Side-chain swaps in a minibinder against an archaeal RelE/ParE family toxin

The target, a type II toxin-antitoxin system RelE/ParE family toxin (possibly one domain of it): MAWKVRYHKKAIKFLEKLDEGKRSILLSKIQELVNSLESGVLPIQRMDIKRLKGVWDGFLRLRVGEVRIIFKINVEDETIFIYSIHFREKVY

The starting binder, 83 residues long: MTPIEKALELFVKRAKENGGKVEKAYLVKRGKRYRFVIEAKDNESLVPLAKRLSKEFMEELSKEDPELASLIRGILFIPSKGQ

Predicted complex (target, then binder):
């Protein structure tokens, strides 16, 4: 029994545009998220995950450097749904 | 209260006794088996506790009631909404 990952089309398109090195890093982080959920913990601080609010209620954000991965989990289906991936705007 | 619901209640009690800030707990059924979902504050401080408590609880339950233990897919800790 294992958590499944599903990707929205726009997340796939973002990944396809990345160079191989950056893509590999993001996929590795998504796999790390899968492994953590299989061990029984959603790793908020360790993986820099934050619950989103407002219109994004129910979504989570995983930060990987300049990249944000927006996702949801469905515990009943044991599925991680990767909704979008994008670069952050510079804060400073 | 069903046996699986009592098992969840016992696990939550044990988690709280060990310093877990549990705010909500529930069962998620998939087929014939259940996952315990524990929503807790300060999720990061619970990581080592969660692994140890889950292992100990499942080991004890497997000895006392193996059929009930076989109905538990696992235990998942997630952050509470207020975090």
């Amino acid at each position: 029994m294992a958590w499944k990952v599903r990707y929205h089309k726009k997340a796939i398109k973002f990944l396809e545009k990345l160079d191989e090195g950056k893509r590999s890093i993001l996929l590795s982080k998504i796999q790390e998220l899968v492994n953590s959920l299989e061990s029984g913990v959603l790793p908020i601080q360790r993986m820099d995950i934050k619950r989103l609010k407002g219109v994004w209620d129910g979504f989570l954000r995983l930060r990987v450097g300049e990249v944000r991965i927006i996702f949801k989990i469905n515990v009943e289906d044991e599925t991680i749904f990767i909704y979008s991936i994008h670069f952050r705007e510079k804060v400073y | 209260m069903t046996p699986i619901e009592k098992a969840l209640e016992l696990f939550v009690k044990r988690a709280k006794e060990n310093g877990g800030k549990v705010e909500k707990a529930y069962l998620v059924k998939r087929g014939k088996r259940y996952r315990f979902v524990i929503e807790a504050k300060d999720n990061e401080s619970l990581v080592p506790l969660a692994k140890r408590l889950s292992k100990e609880f499942m080991e004890e339950l497997s000895k006392e009631d193996p059929e009930l233990a076989s109905l538990i897919r696992g235990i998942l800790f997630i952050p509470s909404k207020g975090q």

At the site, the binder's third strand paired its backbone with a target loop at Gly40 and Leu42, then reached toward target Ile44 and Arg51. Its first two strands faced a partly acidic patch formed by target Val75, Glu76 and Glu78. All structures and binding outcomes here were computed, and none was measured.

Swaps always refer to the binder. Each variant was built on and compared with the baseline, the best design up to that point.

1. With p.Arg30Val and p.Ser80Ala, predicted binding improved greatly. On the binder's first strand, Arg30 had formed a salt bridge with target Glu78 and a hydrogen bond to the backbone of target Asp77, but sat near the positive target Lys4. Val30 simply packed against Glu78, perhaps relieving repulsion. Loop position 80 only grazed target Arg51 either way. Elsewhere, binder Glu39 gained a salt bridge to Arg51, binder Phe77 met target Val41, and binder Arg35 replaced Leu76 against target Val75. Neither swap could be credited alone, and both entered the baseline.

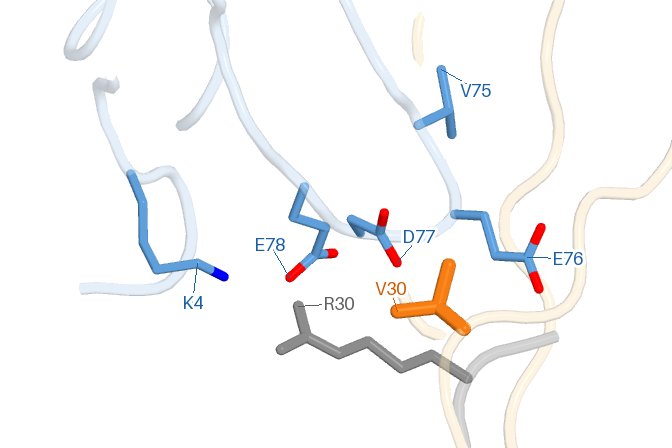
The p.Arg30Val swap, with the old side chain gray, the new one orange, and target residues including Lys4, Asp77 and Glu78 blue. Here and below, any dashes link polar atoms that lie close in one sampled model; the description keeps to bonds found in a majority of the models.

2. The swap p.Val47Lys was expected to weaken the complex. Val47, on the binder's second helix, had rested against target Val41, whereas lysine only brushed target Arg46. Binder Phe77 also lost its packing with Val41. A charged side chain probably suited this nonpolar spot poorly, and valine stayed.

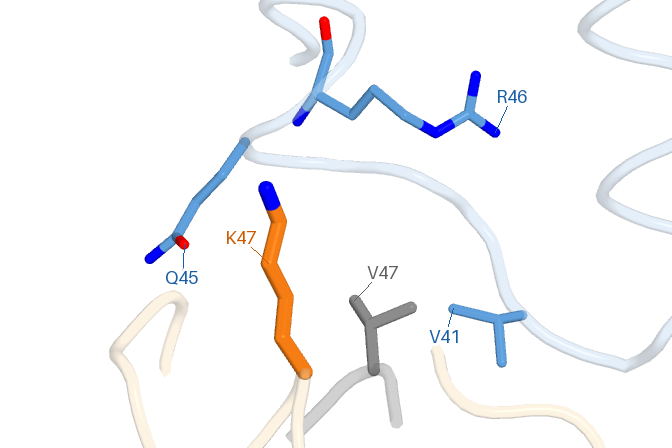
The p.Val47Lys swap beside target Val41, Gln45 and Arg46.

3. Compared with the baseline, the binder carrying p.Asp42Thr and p.Phe77Asn showed a large loss of predicted affinity. Binder loop residue Asp42 had touched target Ile44, while binder Phe77 had covered target Val41 and made backbone hydrogen bonds to Gly40 and Leu42. No reliable complex emerged. Asparagine, polar and a poor strand former, may have undermined the pairing, though the swaps were not separated. Both were dropped.

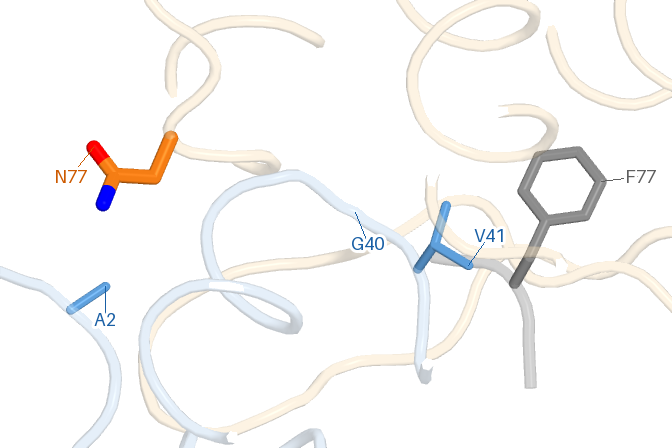
The p.Phe77Asn swap laid onto the baseline's pose, near target Gly40 and Val41.

4. Introducing p.Val30Arg and p.Lys81Pro gave looser modelled binding. Binder Arg30 regained its salt bridge to target Glu78, along with its closeness to target Lys4. In the binder's tail, Pro81 still lay against target Arg51 but lacked lysine's salt bridge to target Asp57. Binder Glu39 also lost its bridge to Arg51, and binder Arg35 left target Val75. Either swap could have contributed, and the baseline stood.

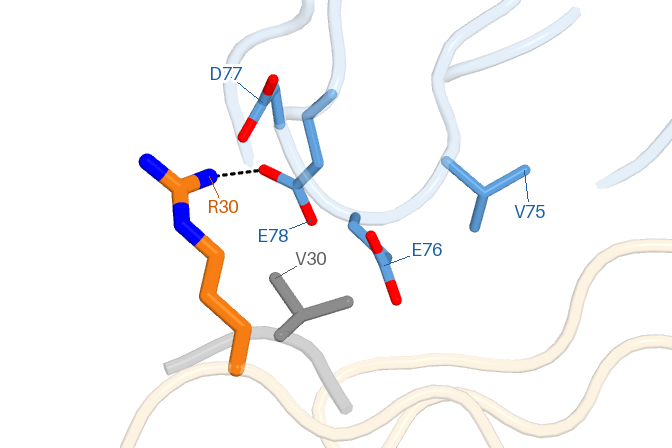
The p.Val30Arg swap beside target Val75, Glu76, Asp77 and Glu78.

5. Here p.Lys81Asn kept predicted binding about steady. Asparagine gave up the salt bridge to target Asp57 but stayed against target Arg51 and added a hydrogen bond to it. The bridge was apparently dispensable or compensated for. Lysine remained in the baseline.

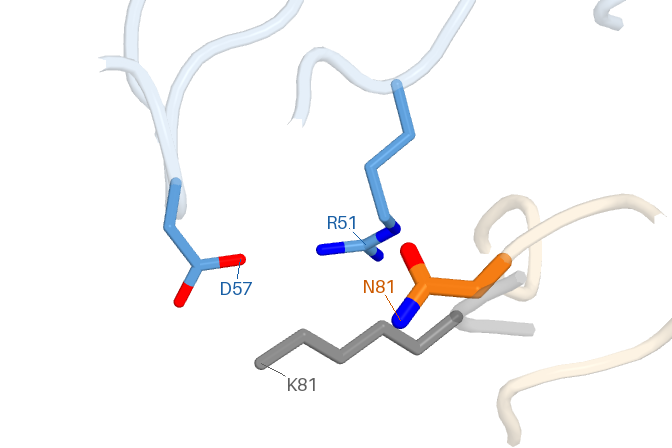
The p.Lys81Asn swap with target Arg51 and Asp57.

6. With p.Arg73Leu and p.Leu76His, computed binding suffered badly. Binder loop residue Arg73 had formed a salt bridge with target Glu78, and Leu76, on the third strand, had nestled against target Trp3 and Gly40. The variant could not be placed with confidence and was set aside. Losing a charge pair and putting a polar ring in a greasy site were both plausible causes.

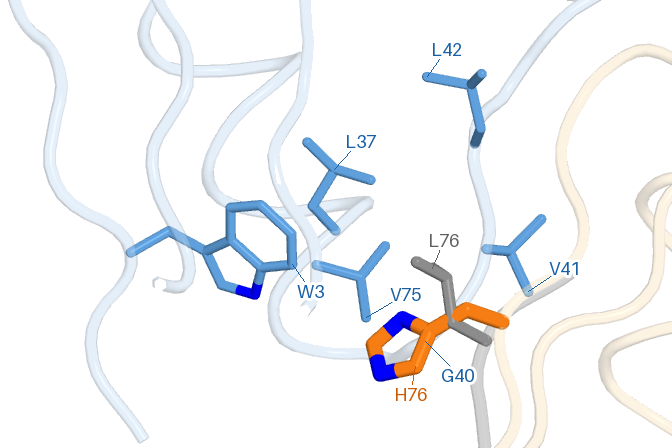
The p.Leu76His swap among target Trp3, Leu37, Gly40 and Val75.

7. The pair p.Asn43Thr and p.Val47Leu was expected to weaken the complex. Binder loop position 43 traded a faint contact with target Gln45 for one with Ile44. Binder Leu47 still met target Val41, but binder Phe77 no longer did, and binder Glu39 lost its bridge to target Arg51. The larger leucine may have nudged its neighbours, though threonine could also have mattered. Neither was kept.

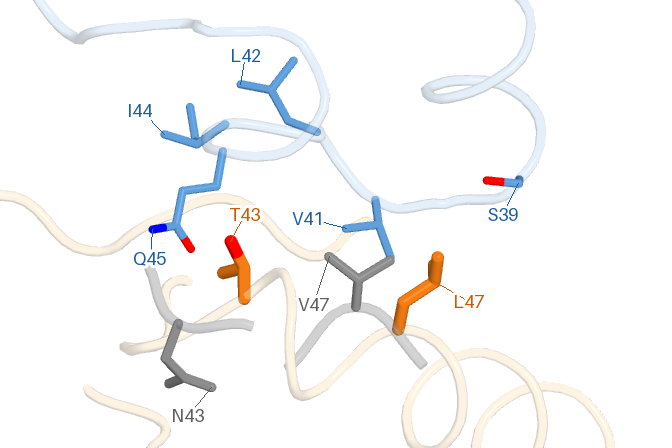
The p.Val47Leu and p.Asn43Thr swaps near target Val41, Ile44 and Gln45.

8. Against the baseline, the variant with p.Leu76Met and p.Gly82Asn showed a steep fall in predicted affinity. Binder Met76 kept target Trp3 but touched Val75 in place of Gly40, while tail position 82 only skimmed target Lys53 either way. Binder Glu39 lost target Arg51, and binder Phe77 lost target Val41. Flexible methionine possibly fitted less well than branched leucine, although losing glycine could also have strained the tail. The baseline held.

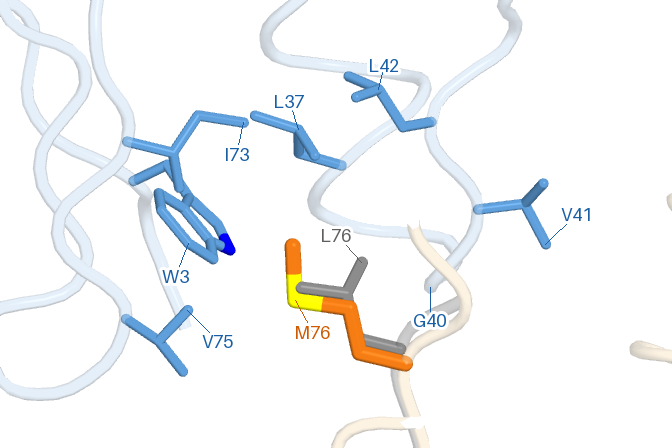
The p.Leu76Met swap among target Trp3, Leu37, Gly40 and Val75.

9. Introducing p.Ala50Val and p.Arg73Tyr gave much looser predicted binding. Ala50, on the binder's second helix, had scarcely reached target Val41, while binder Arg73 had paired with target Glu78. No dependable pose was found. Tyrosine's lack of charge was a likely cause, though extra bulk at position 50 could not be excluded. Both swaps were discarded.

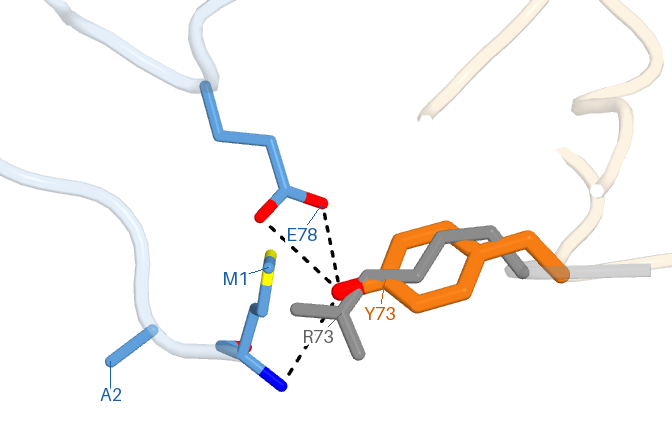
The p.Arg73Tyr swap beside target Met1, Ala2 and Glu78.

10. Here p.Arg35Tyr and p.Leu76Trp sharply lowered modelled binding. Arg35, on the binder's second strand, had lain against target Val75 and bridged to Glu78, and binder Leu76 had fitted against target Trp3 and Gly40. The new arrangement was too uncertain to read. Tryptophan may have been too bulky, but it was not tested alone. The baseline was unchanged.

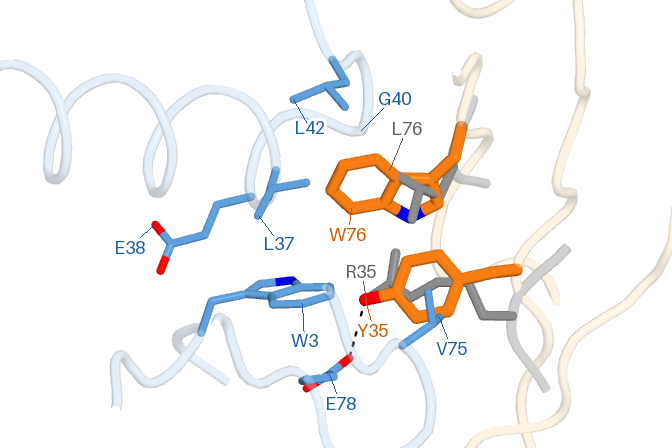
The p.Leu76Trp and p.Arg35Tyr swaps with target Trp3, Gly40, Val75 and Glu78.

11. With p.Glu39Asp and p.Ile78Leu, predicted binding improved. On the binder's second strand, the shorter Asp39 preserved the salt bridge to target Arg51. On the third, Ile78 had hardly reached target Leu42, whereas Leu78 packed against Arg51. Binder Val47 shifted from target Val41 to Ile44 and Gln45, and binder Pro79 gained target Leu60, although binder Leu76 and Phe77 lost contacts with target Gly40. The repacking seemed favorable overall, and this variant became the baseline.

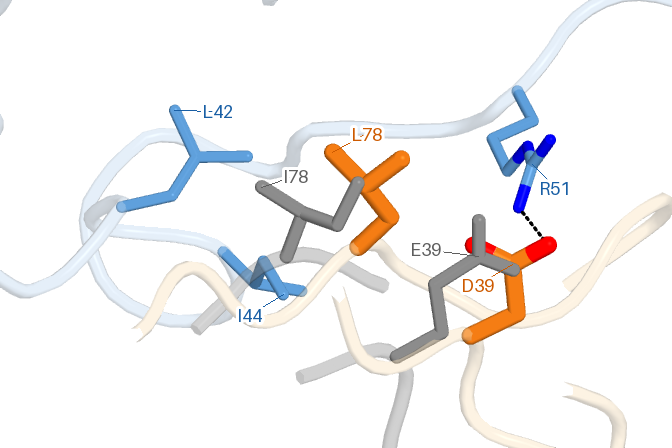
The p.Ile78Leu and p.Glu39Asp swaps near target Leu42, Ile44 and Arg51.

12. The swap p.Pro79Tyr was expected to weaken the complex severely. Pro79, on the binder's third strand, had tucked among target Ile44, Arg51 and Leu60. Tyrosine yielded no trustworthy pose, suggesting that this niche needed proline's compact ring or its rigid backbone. Proline stayed.

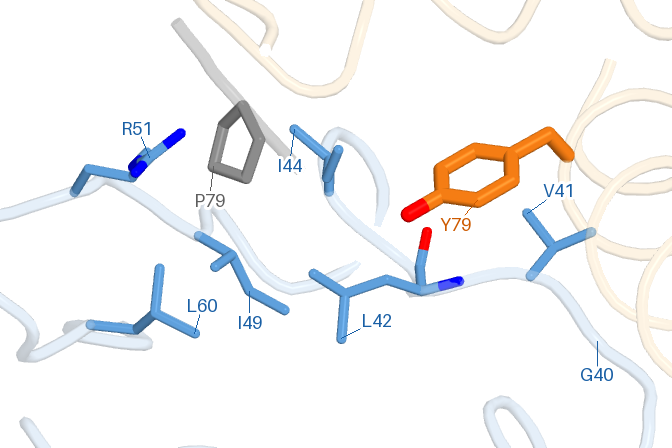
The p.Pro79Tyr swap laid onto the baseline's pose, among target Ile44, Arg51 and Leu60.

13. Relative to the baseline, the binder carrying p.Lys51Phe and p.Arg73Leu showed a large loss of computed affinity. Lys51, on the binder's second helix, had only grazed target Val41, while binder Arg73 had leaned on target Met1 and bridged to Glu78. The complex could not be modelled reliably. Removing the arginine again looked the likelier cause, and neither swap was retained.

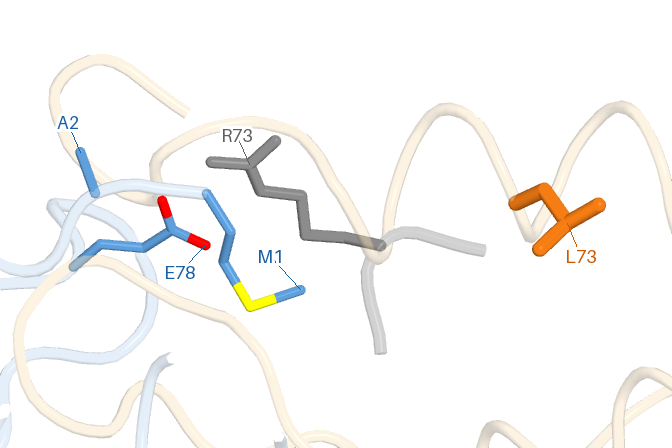
The p.Arg73Leu swap laid onto the baseline's pose, beside target Met1 and Glu78.

14. Introducing p.Asp39Glu gave tighter predicted binding. Both acids bridged to target Arg51, but glutamate's longer reach may have let the binder settle better. Binder Leu76 regained target Trp3 and Gly40, binder Val47 moved from target Ile44 and Gln45 to Pro43, and binder Leu78 left Arg51. This new baseline differed from variant 1 only by p.Ile78Leu, which singled out leucine as the helpful swap in variant 11.

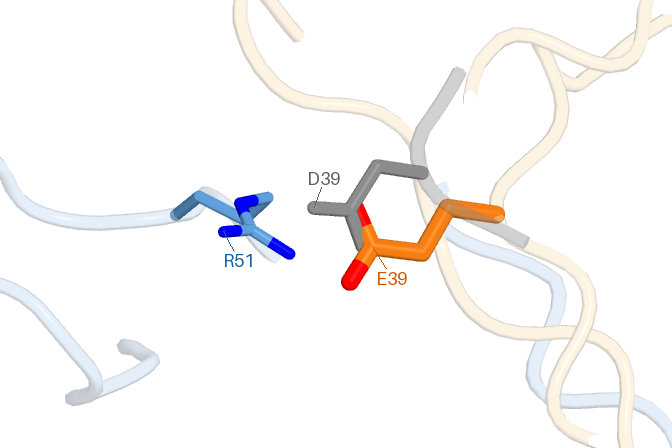
The p.Asp39Glu swap beside target Arg51.

15. Here p.Val30Arg and p.Arg35Tyr kept modelled binding roughly steady. Binder Tyr35 held on to target Val75 and replaced the salt bridge to target Glu78 with packing and a hydrogen bond. Binder Arg30 supplied a bridge instead and bonded to the backbone of target Glu76, this time without crowding target Lys4. The positive charge seemed able to move between strands, but with no clear gain the baseline stood.

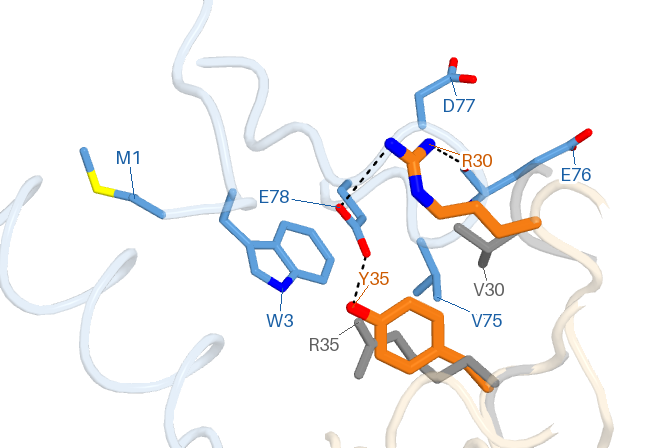
The p.Val30Arg and p.Arg35Tyr swaps facing target Val75, Glu76 and Glu78.

16. With p.Arg35Glu and p.Leu76Met, predicted binding suffered heavily. Binder Arg35 had paired with target Glu78, which glutamate would probably repel, and binder Leu76 had sat against target Trp3, Leu37 and Gly40. No credible pose remained, and since methionine had featured in an earlier large loss, both swaps were suspect. Neither was carried forward.

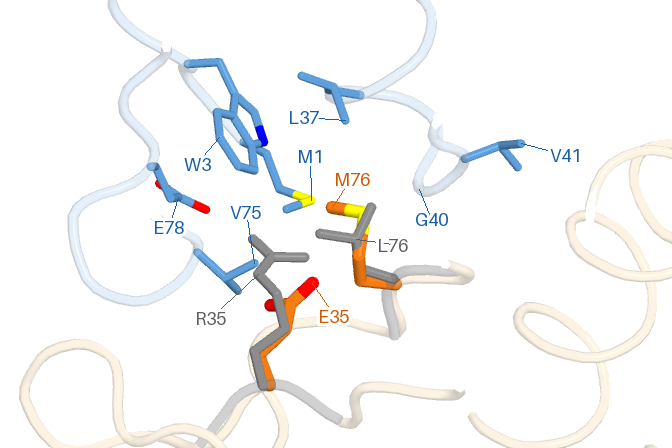
The p.Leu76Met and p.Arg35Glu swaps with target Trp3, Leu37, Val75 and Glu78.

17. The swap p.Arg73Met was expected to weaken the complex greatly. Methionine lost the packing against target Met1 and merely brushed target Glu78, where arginine had made a salt bridge. Binder Val47 also lost target Pro43. This lone swap isolated the importance of binder Arg73, probably through its charge and reach, and the baseline was kept.

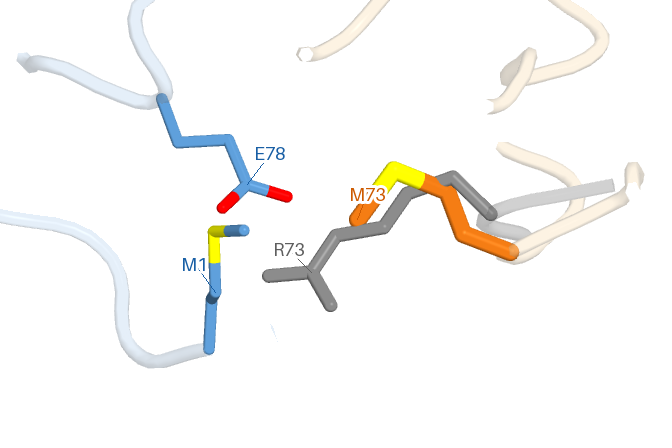
The p.Arg73Met swap beside target Met1 and Glu78.

The best design was variant 14, which carried p.Arg30Val, p.Ile78Leu and p.Ser80Ala and was predicted to bind far better than the start.

Its sequence: MTPIEKALELFVKRAKENGGKVEKAYLVKVGKRYRFVIEAKDNESLVPLAKRLSKEFMEELSKEDPELASLIRGILFLPAKGQ

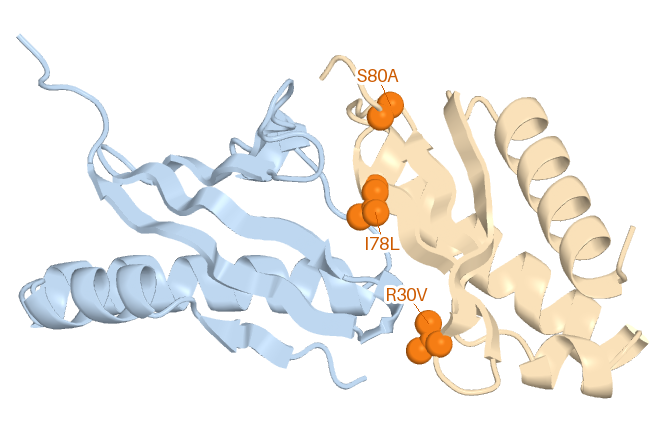
The whole final complex, with the target pale blue, the binder pale orange, and side chains that differ from the start as orange spheres.

The predictions favored a binder whose third strand paired with target Gly40 and Leu42 and carried closely fitting nonpolar side chains. These were Leu76 against target Trp3 and Leu37, Phe77 over target Val41, Leu78 against target Leu42, and Pro79 beside target Ile44 and Arg51. Around that core, they favored binder Arg73 and Arg35 facing target Glu78, and glutamate over aspartate at binder position 39 for target Arg51. Valine suited binder positions 30 and 47, though Arg30 was tolerated alongside Tyr35, as was asparagine at position 81.

On the binder, the predictions argued most directly against losing Arg73, putting a large aromatic at position 79, or placing lysine at 47. Replacing Leu76, making position 77 polar and making position 35 acidic also looked unfavorable, although that evidence came only from paired swaps.